# Mutations in an antibody Fv directed at a Nocardia carrier domain-containing protein

Target sequence: MRDFELDDLSRLYRACEGADVDLTDKTLDEPFAELGLDSLATIELAERIQREWHVRIPMLLPNETVEILRTPRLALQYVNKLLAAAHEQQ

Starting Fv sequences: VH: QVQLQESGPGLVKPSQTLSLTCSFSGFAGYLIDFPVGWIRQPSGKGLEWLAHIDEEDETSYNPSLKSRLTISKDTSKNQVSLKITSVTAADTAVYFCARDLMGPPIFLSWGQGTLVTVSS VL: DIQMTQSTSSLSASVGDRVTITCRASQSIKEDLNWYQQKPGKAVKLLIYWADVRPSGVPSRFSGSGSGTDYTLTISSLQQEDFATYFCQQGKELSVTFGQGTKLEIK

Structure prediction before any mutation:
Amino acid sequence: MRDFELDDLSRLYRACEGADVDLTDKTLDEPFAELGLDSLATIELAERIQREWHVRIPMLLPNETVEILRTPRLALQYVNKLLAAAHEQQ
Amino acid sequence: QVQLQESGPGLVKPSQTLSLTCSFSGFAGYLIDFPVGWIRQPSGKGLEWLAHIDEEDETSYNPSLKSRLTISKDTSKNQVSLKITSVTAADTAVYFCARDLMGPPIFLSWGQGTLVTVSS
Amino acid sequence: DIQMTQSTSSLSASVGDRVTITCRASQSIKEDLNWYQQKPGKAVKLLIYWADVRPSGVPSRFSGSGSGTDYTLTISSLQQEDFATYFCQQGKELSVTFGQGTKLEIK
């Protein structure tokens, strides 16, 4: 399983309501809230990542989901930690 | 905001089983979607991780204590319990429960702790 | 196990000071390093996760840095409520370990 990369995230982000830019290295630390995603759209992003990459992202407490995925950099870090943890369980 | 509260016996005699409960409140759902850990702190000492139960009920234990520890979850009561068998004075500590973010061991929310003293 | 060392057990400082607390891991933990604040009678509070990420609601005077084996927590302008004990914790292994703690006392 390959790493989750910015191009992967950008494609999934652009499918979400409110998204209207390409994610670039310059936007890595911009909160998704400044990139057009409200809390509901951020949960939509989490669901898309979970479905396509087969990771489990906690969504019971939406404020925490939004926090862990707050920026593109944090989303990349979190998803790659989940992928690495799944590898170790094999 | 999820709130955590530990409860325990306060005083336990040596060789007995120590039972601790962590109760969760402040959310509408059940406890099934986040991991929970137990950590203890002997007086004037550092923090020692004891046990962890994840959202799929998979358990992990501190290897040096594993034979004496049991962690369990009661979803109907929104509770997680820890049992420590055959206690000694070395088990005297403040016991904390903490909620972990799923995947990475980041202890996001902690209870205030409960003191357990092992004394004859 | 990965051992975490906070070489300073106690540190004295005054309100307004810049304070740095250090933490060293026995092997590389690739920024899987968290910082906690502990006060008597209060719940332990997460301050920093993944070496340098500040959760919403944590004051901006707290910051974290480091990589590999060496990590720091910095308080840029110490406030009265910041006198507490600070712990680092590695999250790289399932067998979680904590530093011994650094107690920050009023001078």

The target was a carrier domain-containing protein from Nocardia, possibly a single domain of it. All structures and binding effects described here were computed, not measured. Residues are numbered sequentially along each chain.

The site combined target loop residues R56, P58, L60 and L61 with a helical surface running from E64 to K81. The heavy chain covered the loop residues, E64 and I68, while the light chain met E67, R70, L74, Q77, Y78 and K81. Each step was compared with the parent, the best design up to that point. Below, Fv residues carry a chain label, and their contact partners belong to the target.

1. Light-chain W50D replaced a CDR-L2 tryptophan that lay against L74, Q77, Y78 and K81. The mutation was predicted to be deleterious and was dropped. No reliable binding mode emerged, but a small, charged aspartate was probably a poor substitute for a broad ring on this partly nonpolar surface.

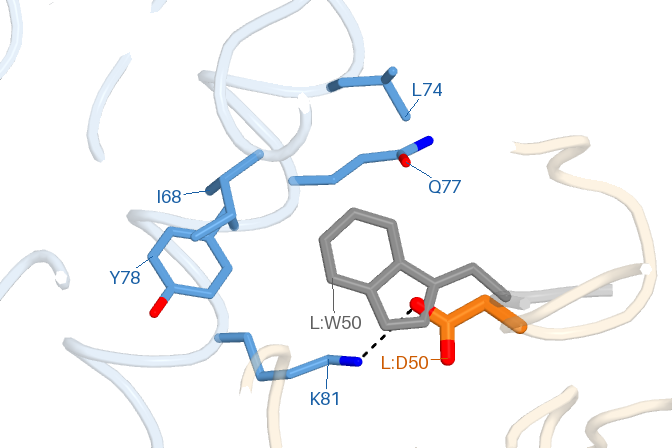
Light-chain W50D is shown with the old side chain in gray, the new one in orange, and target I68, L74, Q77, Y78 and K81 in blue. Each close-up shows one of several predicted models, with close polar atoms joined by dashes; the text goes by what most predictions agree on, which may be fewer bonds.

2. Heavy-chain M102W was combined with light-chain D32W/W50Y. The methionine had touched R56 and P58, the aspartate had formed a salt bridge with K81, and the tryptophan had covered the helical surface. The set was predicted to be strongly deleterious. The complex could not be modelled confidently; added bulk and a lost charge pair may both have contributed.

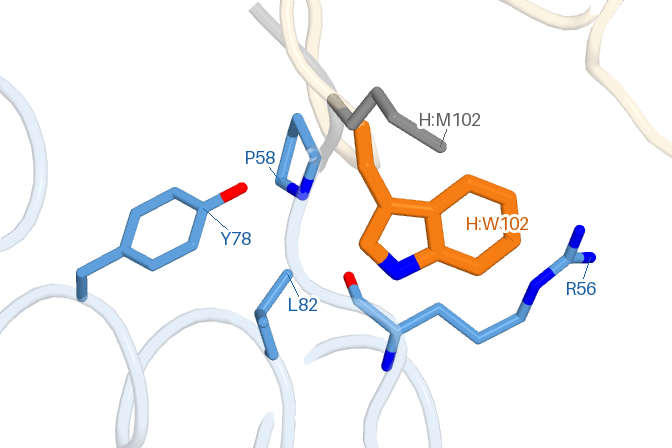
Heavy-chain M102W is shown with target R56, P58, Y78 and L82.

3. Heavy-chain M102F changed only the CDR-H3 methionine beside R56 and P58. Its predicted effect was neutral, and the parent was kept. Phenylalanine retained both partners and reached Y78, but heavy-chain F34 lost L60, possibly offsetting the gain.

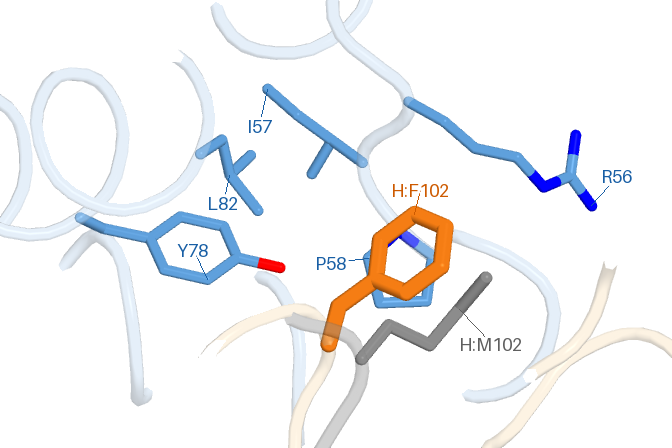
Heavy-chain M102F is shown near target R56, P58 and Y78.

4. Heavy-chain L101I altered a CDR-H3 leucine resting on I68. This was also predicted to be neutral and was not retained. Isoleucine, which branches closer to the backbone, only grazed I68 and Y78. A new hydrogen bond from light-chain S56 to R70 may have compensated for the looser fit.

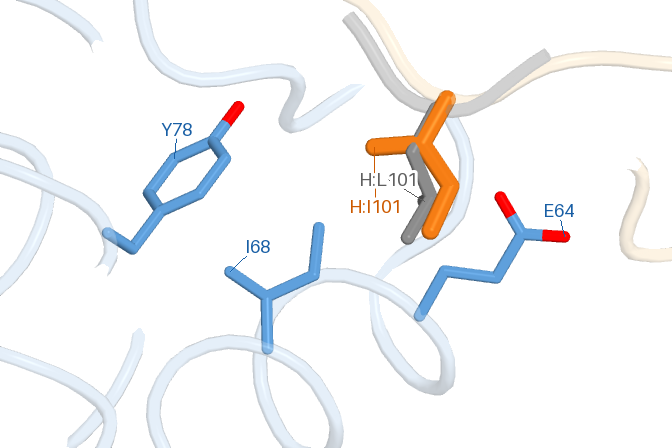
Heavy-chain L101I appears beside target E64, I68 and Y78.

5. Light-chain L94Q changed a CDR-L3 residue with no consistent target contact. Predicted binding was essentially unchanged, so the parent stood. Glutamine merely brushed Q89, suggesting a peripheral position.

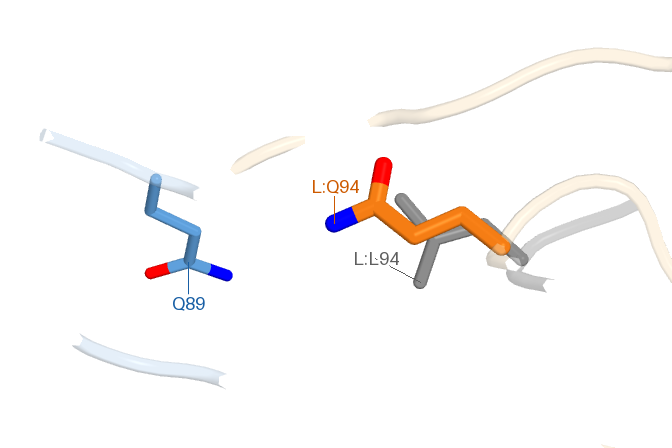
Light-chain L94Q is shown with target Q89.

6. Heavy-chain R99H accompanied light-chain W50S/S56D. The original residues had supplied, respectively, a salt bridge to E64, packing around L74 and Y78, and a hydrogen bond to E67. Together the mutations were predicted to be strongly deleterious, and no dependable structure resulted. Lost charge pairing, lost aromatic surface and an acid placed near E67 were all plausible causes.

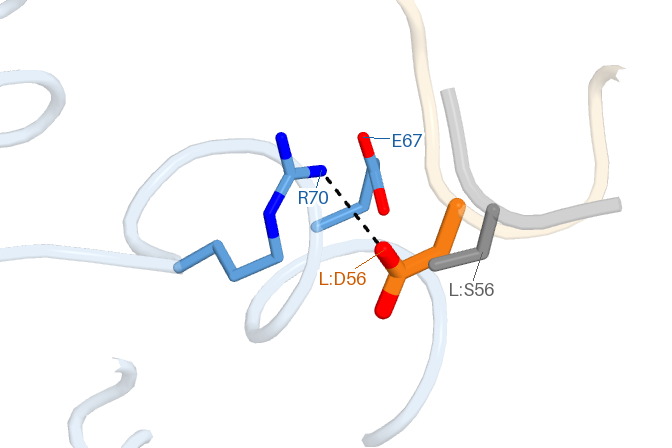
Light-chain S56D is shown with target E67 and R70.

7. Heavy-chain P104L replaced a CDR-H3 proline that scarcely reached K81. Predicted to be beneficial, it entered the parent. Leucine packed against I68, Y78 and K81 and made a backbone hydrogen bond to K81, as did light-chain G91. Heavy-chain L101 gained E64 and heavy-chain M102 gained T65, while heavy-chain F34 lost L60 and light-chain W50 lost K81. The longer nonpolar side chain probably filled space that proline had left open, and removing the ring may have freed the backbone.

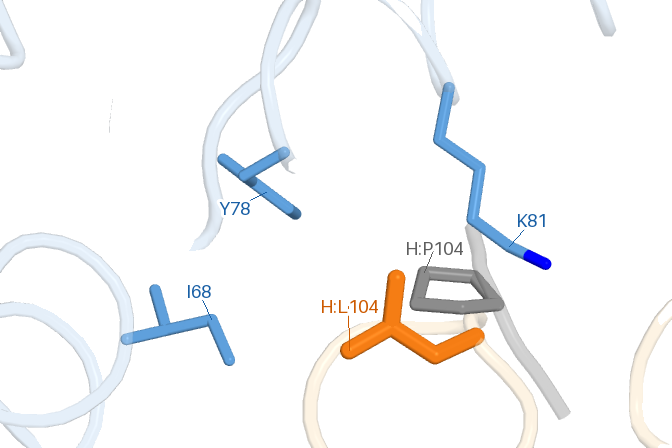
Heavy-chain P104L appears with target I68, Y78 and K81.

8. Heavy-chain L104F enlarged the leucine that now contacted I68, Y78 and K81. The prediction was neutral, and leucine stayed. Phenylalanine exchanged I68 for L82, and both backbone hydrogen bonds to K81 disappeared. Heavy-chain L101 picked up I68 and light-chain W50 regained K81, so extra packing may have balanced those losses.

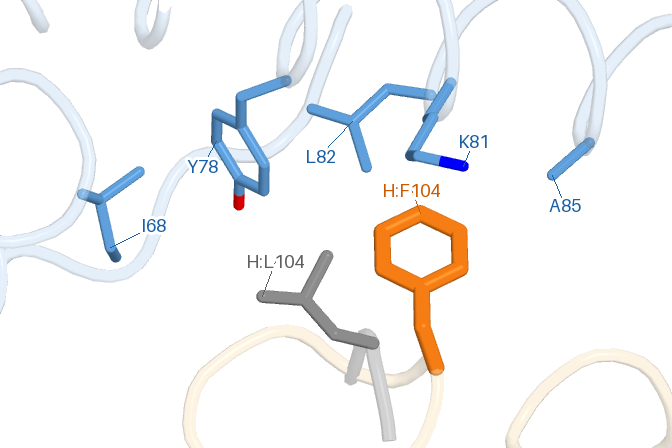
Heavy-chain L104F is shown among target I68, Y78, K81 and L82.

9. Light-chain W50G removed the side chain covering I68, L74, Q77 and Y78. A strongly deleterious effect was predicted. The Fv could not be placed with confidence, consistent with the tryptophan anchoring it on the helical surface.

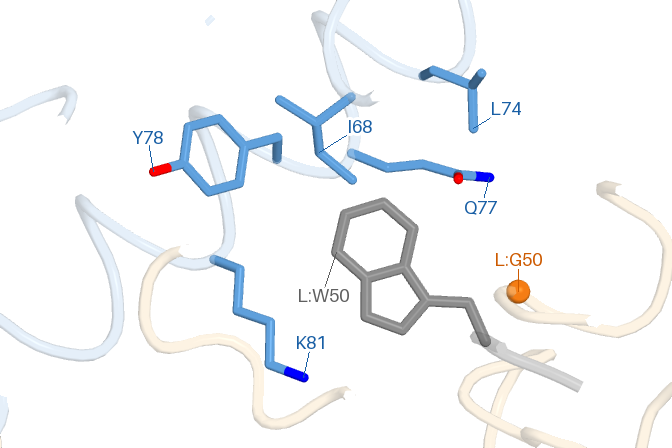
Light-chain W50G is shown with target I68, L74, Q77, Y78 and K81.

10. Heavy-chain E55D shortened a CDR-H2 glutamate that both packed against R56 and paired with its charge. The mutation was predicted to be beneficial and was carried forward. Aspartate kept the salt bridge without the packing, and heavy-chain M102 gained E64. Heavy-chain D33 lost its own bridge to R56, and heavy-chain V2 left L61. A shorter acid may have held the arginine at less cost in flexibility, although the contacts alone did not explain the gain.

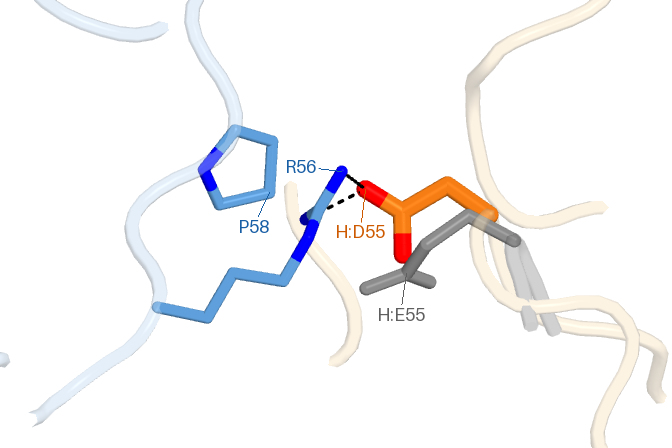
Heavy-chain E55D appears beside target R56 and P58.

11. Heavy-chain M102F recurred in a parent whose methionine touched P58, E64, T65, I68 and Y78. Here it was predicted to be deleterious. Phenylalanine kept only P58, heavy-chain L104 lost I68, and light-chain G91 lost its bond to K81, although light-chain S56 gained hydrogen bonds to E67. With this position more enclosed than in step 3, a rigid ring was probably harder to accommodate.

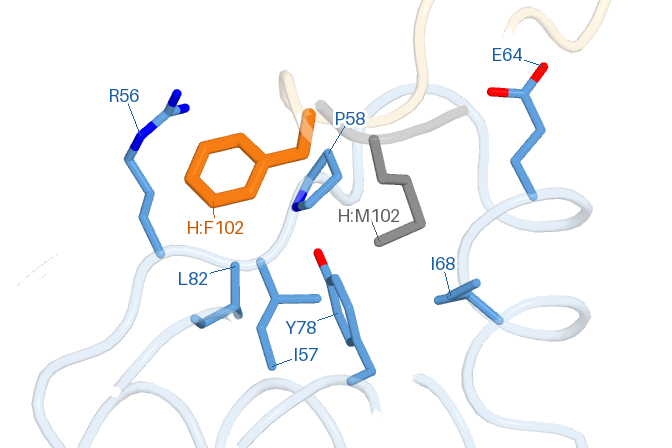
Heavy-chain M102F is shown among target P58, E64, I68 and Y78.

12. Heavy-chain I32S/D33Y/M102L changed CDR-H1 and CDR-H3 together. The isoleucine had no stable target contact, the aspartate touched L60, and the methionine lay among P58, E64, T65, I68 and Y78. The combination was predicted to be beneficial and became the parent. Serine likewise had no steady partner, tyrosine spanned L60 and L61, and leucine kept all of methionine's partners except T65. An aromatic ring plausibly suited the two target leucines, but this step alone could not apportion the benefit.

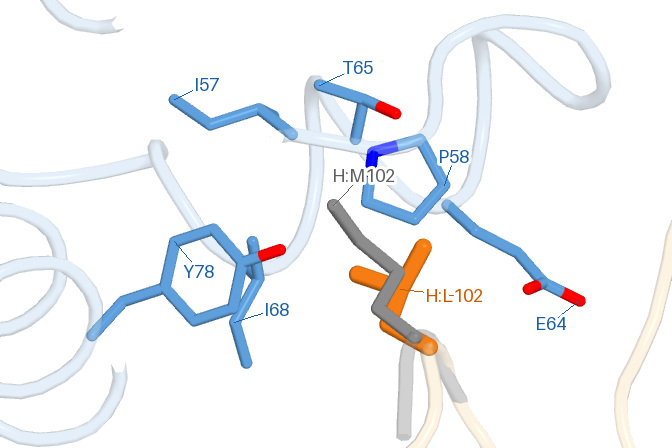
Heavy-chain M102L is shown with target P58, E64, T65, I68 and Y78.

13. Heavy-chain L102F replaced the leucine lying against P58, E64, I68 and Y78. The predicted effect was deleterious, and leucine was kept. Phenylalanine preserved those contacts and added T65, so lost contacts were not the explanation. The ring may have fitted only with some strain.

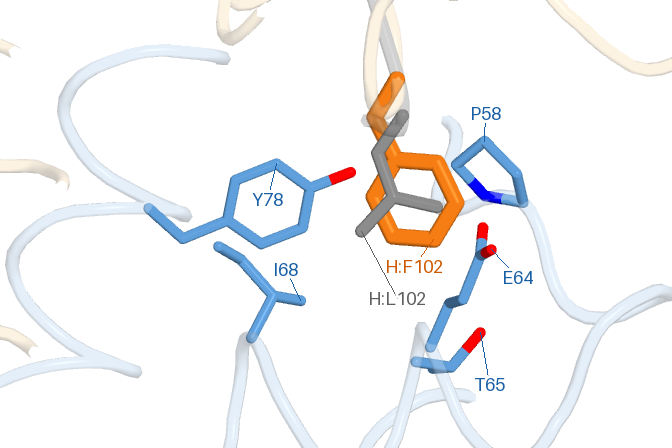
Heavy-chain L102F appears with target P58, E64, T65, I68 and Y78.

14. Heavy-chain Y33D/D100P/L102F altered the tyrosine on L60 and L61, an aspartate without a steady partner, and the same leucine as step 13. The set was predicted to be deleterious. The new aspartate held only L60, proline made no lasting contact, and phenylalanine lost P58 while gaining a backbone hydrogen bond to Y78. Despite some new packing elsewhere, heavy-chain L104 lost I68 and its bond to K81, and light-chain Y49 lost its bond to E67. CDR-H3 may have been seated less well, but no single mutation could be blamed.

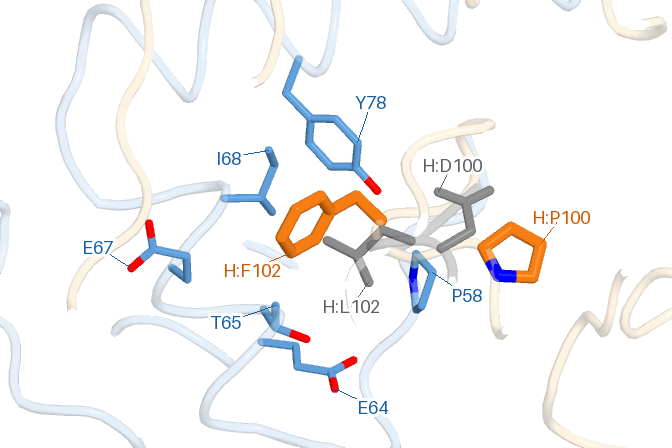
Heavy-chain D100P/L102F is shown with target P58, E64, E67, I68 and Y78.

15. Heavy-chain D54Y replaced a CDR-H2 aspartate that had no persistent contact with the target. It was predicted to be strongly deleterious. Tyrosine found no partner either, and nearby heavy-chain E56 lost its packing and salt bridge with target R56. The aspartate may have shaped this acidic loop or added to its attraction for the arginine.

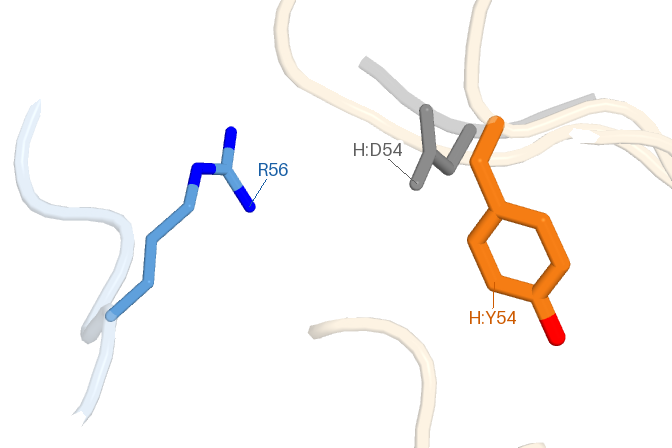
Heavy-chain D54Y is shown with target R56.

16. Heavy-chain Y33D alone reverted the tyrosine spanning L60 and L61. The reversion was predicted to be deleterious, supporting a contribution from tyrosine in step 12. Aspartate touched only L60, heavy-chain E56 separated from target R56, and heavy-chain L104 lost I68. Gains elsewhere, including heavy-chain V2 on L61, apparently did not make up for these losses.

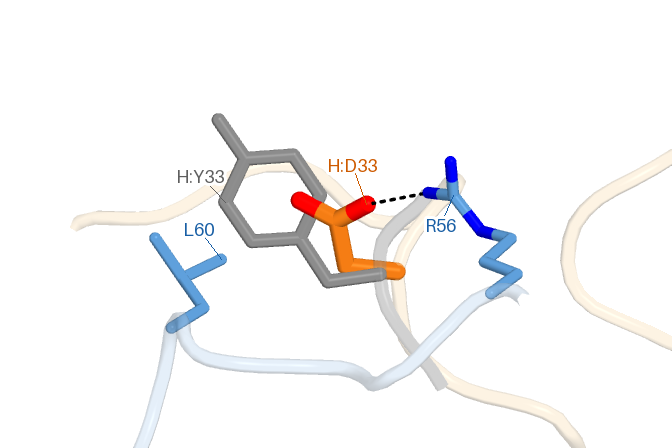
Heavy-chain Y33D is shown with target R56 and L60, with the parent overlaid on the new pose.

17. Heavy-chain R99S was combined with light-chain Y49F/W50M. The arginine had paired with E64, the framework tyrosine had hydrogen-bonded to E67 and touched I68, and the tryptophan had covered I68, L74, Q77 and Y78. The prediction was strongly deleterious. The Fv shifted, leaving serine without a steady partner, phenylalanine on I68 alone, and methionine on just L74 and Q77. Weakening several anchors at once was the likely cause.

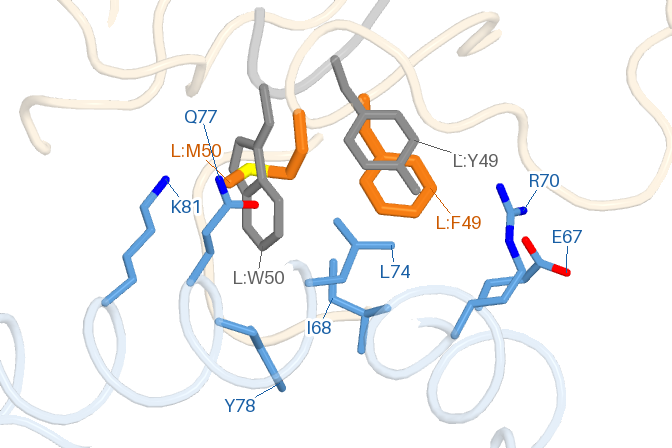
Light-chain Y49F/W50M appears with target E67, I68, L74, Q77 and Y78.

18. Heavy-chain S32I reverted a serine with no regular target contact. This was predicted to be deleterious, so serine remained. Isoleucine did not engage the target either, but heavy-chain L104 lost its backbone hydrogen bond to K81. Direct contacts offered no explanation; an indirect effect on loop conformation was possible.

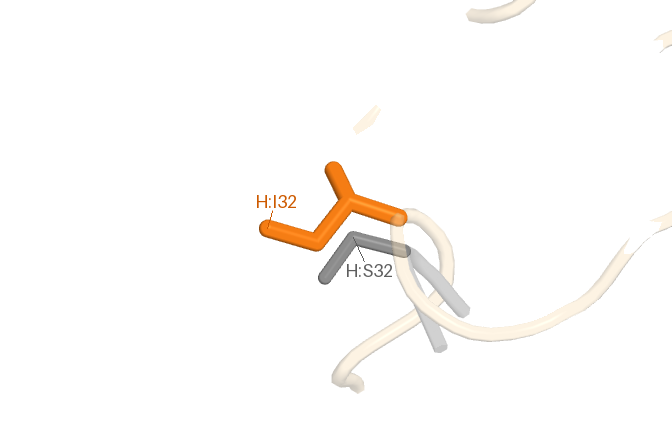
Heavy-chain S32I is shown with the parent overlaid on the new pose and no target residue near enough to draw.

The best design overall came from step 12 and carried heavy-chain I32S/D33Y/E55D/M102L/P104L with an unchanged light chain. It was predicted to bind far better than the starting Fv, and its interface was modelled with confidence.

Final Fv sequences: VH: QVQLQESGPGLVKPSQTLSLTCSFSGFAGYLSYFPVGWIRQPSGKGLEWLAHIDDEDETSYNPSLKSRLTISKDTSKNQVSLKITSVTAADTAVYFCARDLLGLPIFLSWGQGTLVTVSS VL: DIQMTQSTSSLSASVGDRVTITCRASQSIKEDLNWYQQKPGKAVKLLIYWADVRPSGVPSRFSGSGSGTDYTLTISSLQQEDFATYFCQQGKELSVTFGQGTKLEIK

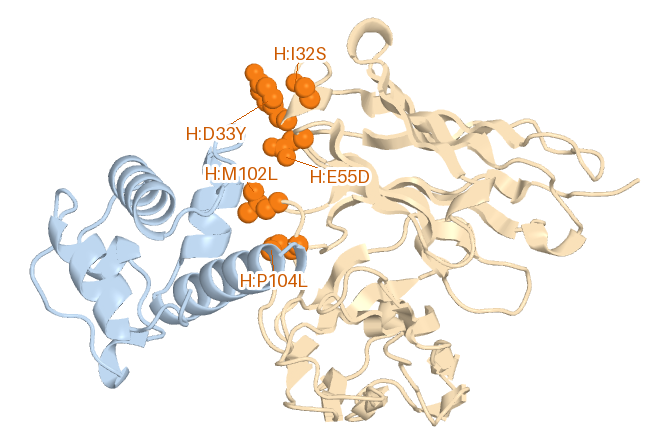
The final complex is shown with the target in pale blue, the Fv in pale orange, and side chains that differ from the start as orange spheres.

The predictions favored a nonpolar core around target I68 and Y78, formed by leucines at heavy-chain 102 and 104 and the large ring of light-chain W50, with heavy-chain Y33 covering target L60 and L61. Complementary polar groups surrounded this core: heavy-chain D55 and E56 for target R56, heavy-chain R99 for E64, light-chain D32 for K81, and the hydroxyl of light-chain Y49 for E67. The last three were changed only in combinations, so their individual importance remained uncertain. Heavy-chain S32 and D54 were also preferred despite lacking steady target contacts.

The predictions argued against shrinking light-chain W50, placing an acid at heavy-chain 33, or replacing heavy-chain D54 with a bulky ring. Phenylalanine was tolerated at heavy-chain 104, but was disfavored at heavy-chain 102 once the surrounding packing had developed, even when it touched more of the target.